Side-chain substitutions in a minibinder against ribosomal protein S24e

The target is the 30S ribosomal protein S24e from the DPANN group.

Target sequence: MTHKKGDKVFILSEDLSLEIIVSGIHNIGDRKEVELRVKTGEGDKERIETYALNYFGAEARITENVLVGLYTSPSGVDYHVGSNGVSLTYTAPRKYLILREKLYDKIMLERKLSHEKNL

Starting binder, 91 residues: QNIYDMSVDEQEEFIKELVKNGDVDKLKIFKNDAKQYSKKDNGIAEYLDILYNLEEELKKSDDPEFKKLLKKVEKDKKEVEKELEEKLKKL

Backbone model:
Amino acid sequence: MTHKKGDKVFILSEDLSLEIIVSGIHNIGDRKEVELRVKTGEGDKERIETYALNYFGAEARITENVLVGLYTSPSGVDYHVGSNGVSLTYTAPRKYLILREKLYDKIMLERKLSHEKNL
Amino acid sequence: QNIYDMSVDEQEEFIKELVKNGDVDKLKIFKNDAKQYSKKDNGIAEYLDILYNLEEELKKSDDPEFKKLLKKVEKDKKEVEKELEEKLKKL
């Protein structure tokens, strides 16, 4: 998935809701360094952790079941994303949903409206 | 241009440009590539994002070729929404 700085990705499972923010994209010579902020929980139980993807092929273990990494092409070395963007790989169980912000917001609005109809 | 080389904003601008230029054939190719790409990893959600963007832009045109494509987009959207809803019920 290709992102710009400030993009959000949501990972949903039965027991888990993660908000991953691409908080920084930095070009260091011919490689990228990416900062991620991961939010879990809400209110007083909200936790925010920061991860750095700062070497070729870097990966961060967000949870036991979720990895986020820098995308490397099958050819190995040429990564053709513009200076303001980055492509990330998300490794998670197939039953997990991985959603961009726009779709996540749409789903949550639809759930809210459906719940209100059932009142 | 490849879907994996574009952010959401870049995909939106690409679709807008193709509709503005009347390029139905490239829109069909882009939709089919998105569908095939989506089968590999996170498939359903990313394809649905693209289907919503295509629907939004195609609705703005009166061109009969775009109206035909819109019907196919709406059909695929309904199928993917149903699959997504089934997955959400398990959460």

All structures and binding outcomes described here are computational predictions, and none has been measured.

The first step is E46T, and predicted affinity falls far below that of the starting binder, which serves as the reference. E46, in the binder's third helix, forms a salt bridge with target R100. Threonine is uncharged and much shorter, and the variant cannot be placed reliably on the target. The charge pair probably helps fix the binder in position. E46 is kept.

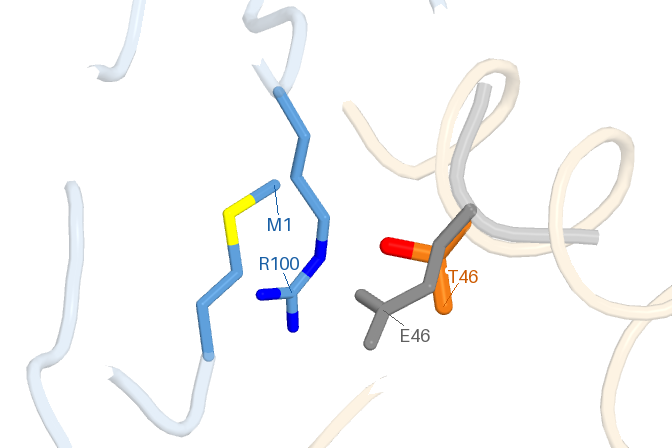
E46T near target M1 and R100, with the old side chain in gray, the new one in orange and target residues in blue. Only one of the repeated predictions is pictured each time, with dashes for its possible hydrogen bonds; the text goes by what most predictions agree on, which may be fewer bonds.

A45D/K87L seems, in the model, to hurt binding severely. A45 in the third helix rests against target L99, and K87 in the fourth lies along target L97. The variant has no dependable bound structure. A carboxylate pressed against leucine is a plausible cause, but the two substitutions cannot be separated, and both are dropped.

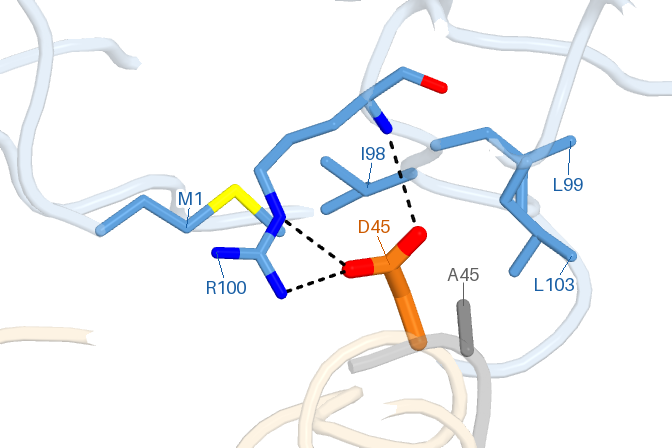
A45D near target I98, L99, R100 and L103.

Following A45G, the binder is expected to hold the target far more tightly. Where alanine pressed on target L99, glycine only grazes I98, L99 and L103. Glycine usually destabilizes a helix, so the gain suggests that space is scarce here: removing even a methyl group may let the helix settle better against the target. This variant becomes the reference.

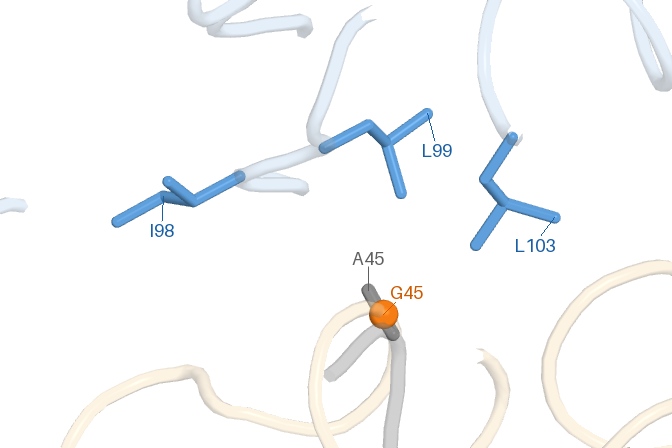
A45G near target I98, L99 and L103.

The binder bearing L88Y is predicted to engage the target less tightly than the reference. L88, in the fourth helix, sits against target L97 and I107. Tyrosine keeps L97 and reaches L12, M108 and R111 but gives up I107, while binder L84 picks up target L103. The wider reach apparently does not make up for leucine's compact aliphatic fit, and L88 stays.

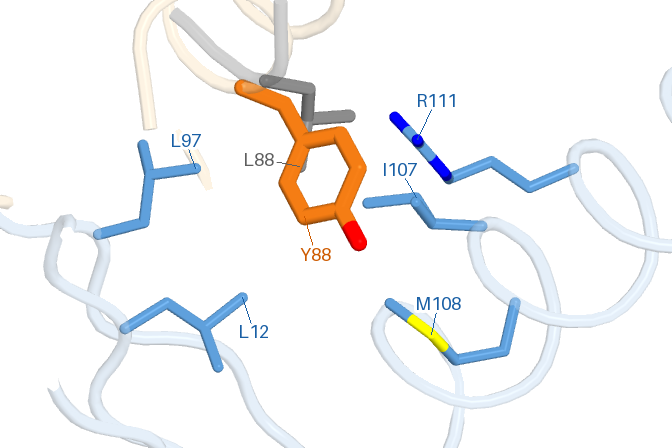
L88Y among target L12, L97, I107, M108 and R111.

For D5Y/N42Y/D49V, the prediction is sharply reduced binding. Binder loop residue N42 donates and accepts hydrogen bonds through a small amide, here engaging the backbone of target P93, R94 and Y96. Tyrosine loses these bonds and retains only the contact with I98. Y5 adds a hydrogen bond to target Y71, and V49 touches target L103 as aspartate did. Elsewhere, salt bridges form from binder E12 and D41 to target K102 and R94, respectively, while binder L88 loses I107. The lost backbone bonds are a likely cost, though not an isolated one. The set is discarded.

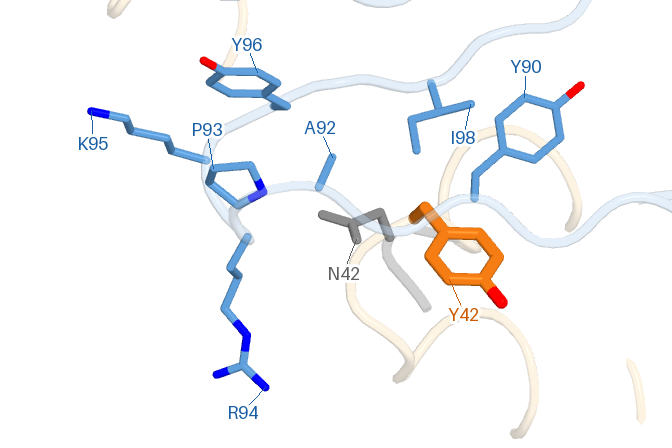
N42Y beside target P93, R94, Y96 and I98.

With M6Q/Y37F/L88N, computed affinity is greatly diminished. Binder position 6 remains at the fringe of target T2 and R100, and position 37, in the second helix, loses its faint contact with target M1. N88 trades nonpolar contact with target L97 and I107 for hydrogen bonding to R111. As with tyrosine, a polar group here may be a poor exchange for leucine's fit, although the other substitutions could contribute. None is retained.

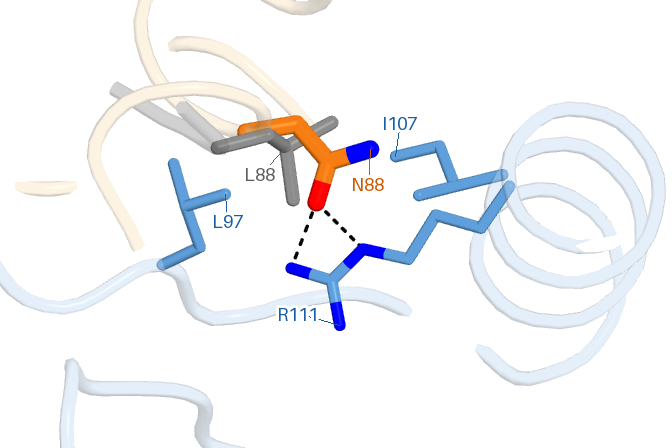
L88N near target L97, I107 and R111.

N2T/L84Q appears to harm modelled binding badly. N2 has no stable contact with the target, whereas L84, in the fourth helix, meets target L97 and I107. The variant yields no trustworthy docked arrangement. A polar amide in that hydrophobic patch is the likelier explanation, though it is not tested alone. The reference is unchanged.

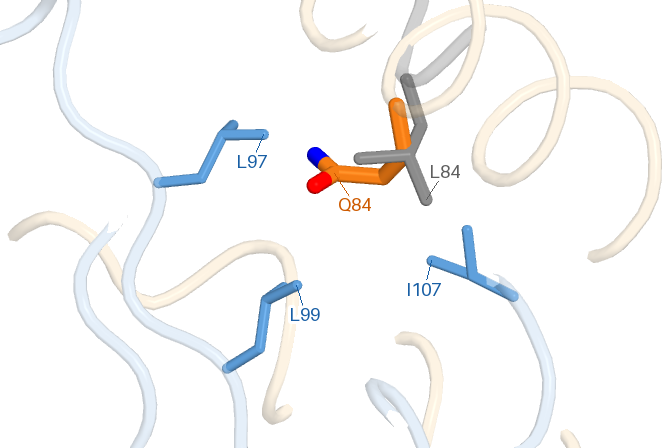
L84Q near target L97, L99 and I107.

After F14Y/I50V/F66L, the binder is predicted to bind more tightly. These positions lie in the first, third and fourth helices, and none touches the target consistently before or after, so contacts do not explain the gain. An adjustment of the binder's own packing is possible. All three enter the reference.

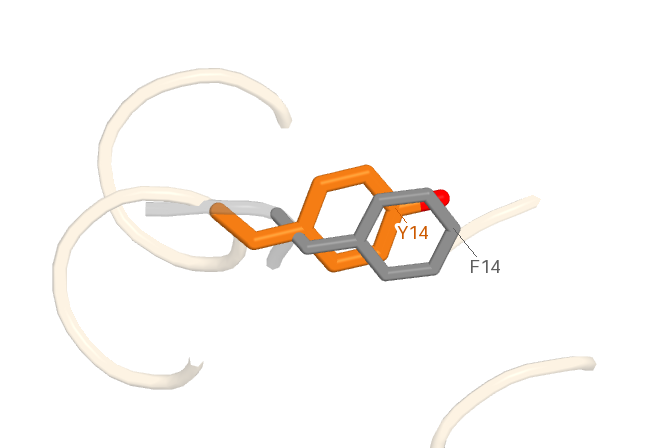
F14Y, with no target residue close enough to be drawn.

The variant carrying S7N/L91I is modelled as gripping the target more tightly than the reference. In the binder's N-terminal loop, position 7 shifts from target T2 and K4 to T2 and H3. At the C-terminus, isoleucine keeps leucine's contacts with target L12, S13 and L97 but no longer touches E14. The branched side chain may suit this strand surface better, although either substitution could be responsible. Binder E85 also comes near the like-charged target E110, without cancelling the gain. Both substitutions are carried forward.

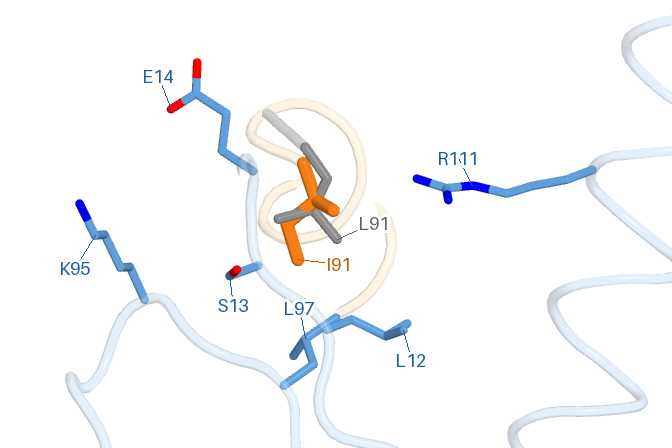
L91I near target L12, S13, E14 and L97.

The predicted verdict on K39R/D49V/L88W is reduced binding. Binder position 39 loses a marginal contact with target R94, and V49 still meets target L103. Tryptophan keeps target L97 and I107 and spreads across L12, L99, Y104, M108 and R111, while binder E12 gains a salt bridge to target K102. These richer contacts do not account for the loss. As with tyrosine, a large ring at 88 may fit less comfortably than leucine, but its share is uncertain. The set is dropped.

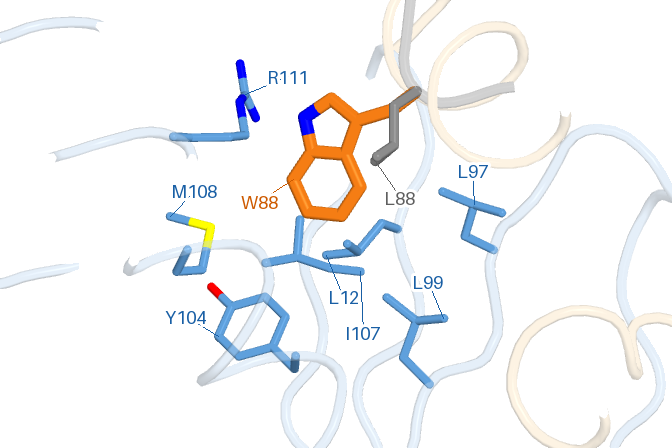
L88W among target L12, L97, L99, Y104, I107, M108 and R111.

Under Y4F/I44V, predicted affinity stays about level with the reference. Binder position 4 keeps its backbone hydrogen bond to target T2, an interaction that needs no particular side chain, although both it and binder D5 stop leaning on target Y79. Position 44, in the third helix, only brushes target L97 in either form. The tyrosine hydroxyl and the extra carbon of isoleucine seem dispensable, but with no gain the reference stands.

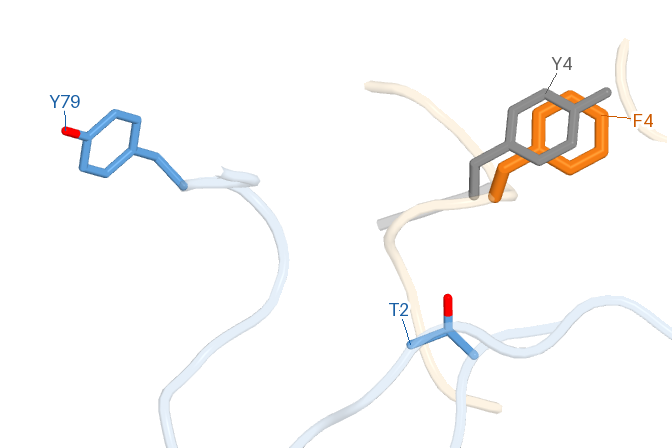
Y4F near target T2 and Y79.

D9Q/I91D looks detrimental to binding in the prediction. In the first helix, the salt bridge from D9 to target K4 becomes a neutral hydrogen bond. D91 abandons target L12, S13 and L97 and sits near the like charge of E14, and binder L84 also loses L97. Both substitutions plausibly cost something, one by removing an attraction and the other by replacing nonpolar contact with repulsion. Neither is kept.

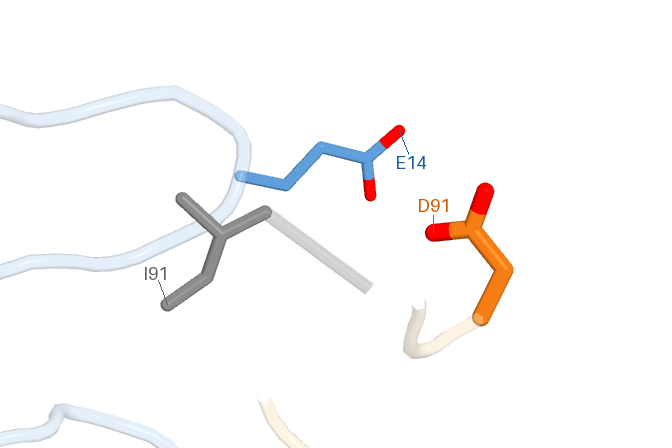
I91D near target E14, with the old binder laid onto the new pose.

Following M6D/I91L, much weaker binding is expected. L91 restores the earlier contacts with target L12, S13, E14 and L97. D6 loses methionine's slight contact with target T2 and R100, and its neighbors suffer too: binder Y4 loses its backbone bond to T2, and binder D5 loses both its hydrogen bond and its packing with target Y79. This suggests that M6 helps shape the N-terminal loop, though the return to leucine may add to the loss. M6 and I91 remain.

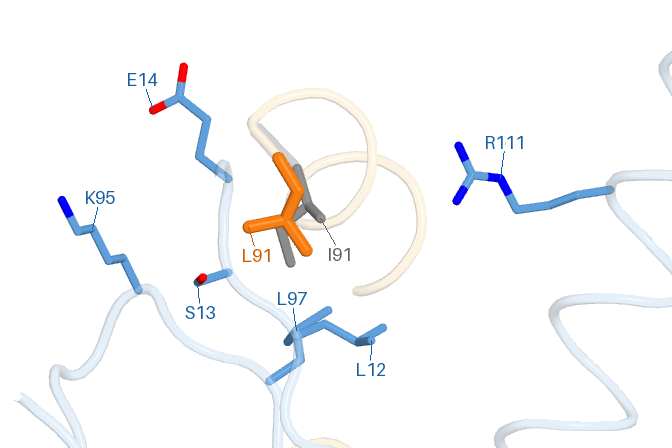
I91L near target L12, S13, E14 and L97.

The binder with Y37E/L48M is computed to engage the target about as tightly as the reference. In the reference, Y37 lies against target M1 and hydrogen-bonds to its backbone, and glutamate does neither. M48, in the third helix, covers target L103 as leucine did, and binder E85 moves away from target E110. The M1 contact may be worth little, or the changes may offset one another. The pair is not adopted.

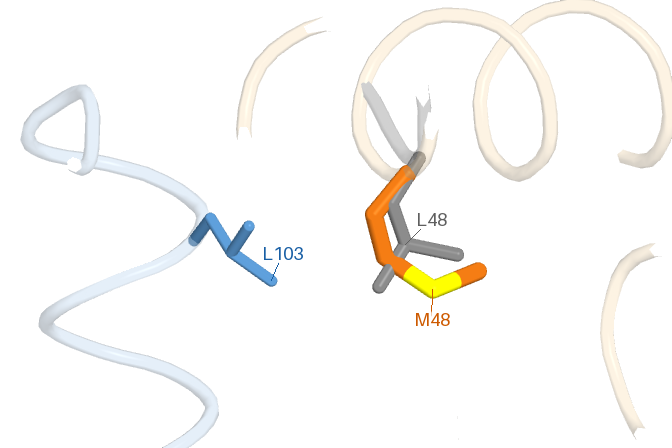
L48M beside target L103.

For M6T/K39R/K87N, the model indicates a steep drop in binding. R39 remains marginal at target R94, and N87 still touches target L97. T6 moves against target H80 and V81, and the loop's contacts rearrange: binder D5 takes over the backbone bond to target T2 from Y4 and lets go of target Y79. This again points to M6 as a support for the loop, although it is never changed alone. All three are discarded.

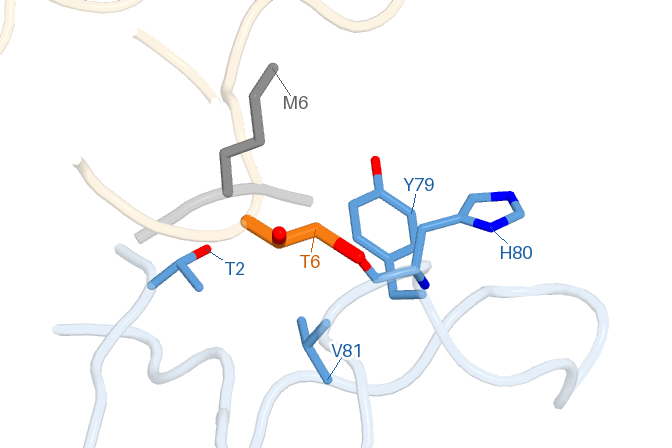
M6T near target T2, Y79, H80 and V81.

With N7H/I91E, predicted affinity is lower than that of the reference. Binder H7 keeps target T2 and H3, adds K4 and hydrogen-bonds to target D7. E91, however, leaves target L12, S13 and L97 and only skirts the acidic E14 and D15, while binder L88 exchanges target I107 for R111. Together with the aspartate result, this suggests that an acid is unsuitable at 91, and any benefit of histidine would be masked. The pair is dropped.

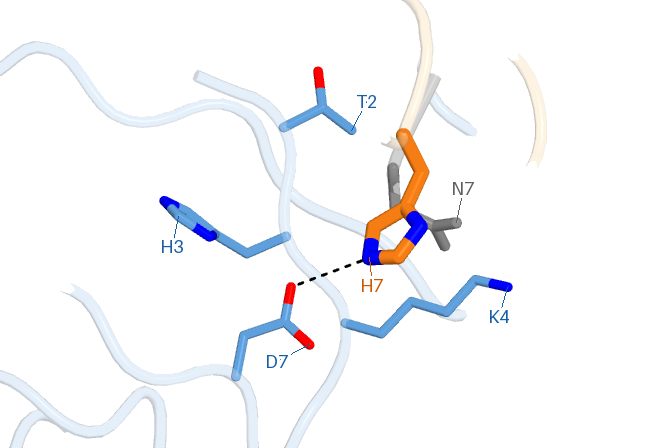
N7H near target T2, H3, K4 and D7.

The best design overall is S7N/F14Y/A45G/I50V/F66L/L91I. It is predicted to bind far better than the starting binder, and its interface is modelled with confidence.

Final sequence: QNIYDMNVDEQEEYIKELVKNGDVDKLKIFKNDAKQYSKKDNGIGEYLDVLYNLEEELKKSDDPELKKLLKKVEKDKKEVEKELEEKLKKI

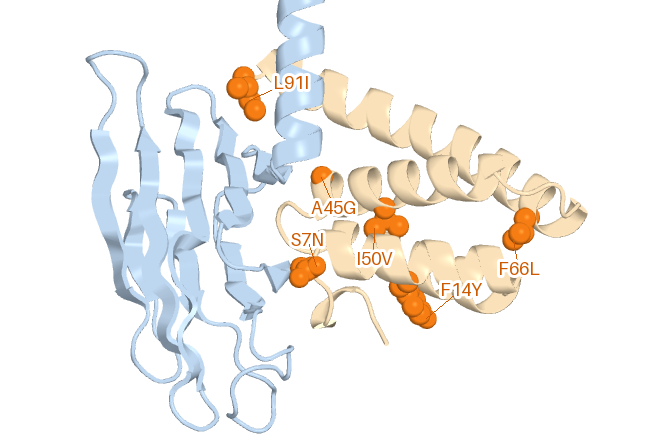
The whole final complex, with the target in pale blue, the binder in pale orange and side chains that differ from the start as orange spheres.

The predictions favor a binder that covers the target's hydrophobic surface with moderately sized aliphatic side chains. Leucines at binder positions 84 and 88 suit target L97 and I107, and isoleucine at 91 suits L12, S13 and L97. Target L103 appears to accept leucine or methionine at 48. Position 45, facing target I98, L99 and L103, does best as glycine, the only substitution shown to help on its own.

Around this surface, the models favor specific polar partners: glutamate at binder 46 for target R100, asparagine at 42 for the backbone of P93, R94 and Y96, and probably aspartate at 9 for K4. The binder's N-terminal loop does best with methionine at 6 and asparagine at 7, in an arrangement where the backbone of residue 4 bonds to target T2 and binder D5 bonds to target Y79.

The predictions disfavor shortening and neutralizing E46, and placing tyrosine at 88. On the less direct evidence of combined substitutions, they also disfavor tryptophan at 88, polar amides at 84 and 88, acids at 45 and 91, a bulky ring at 42 and replacement of M6. On this target, fit appears to matter more than the breadth of contact.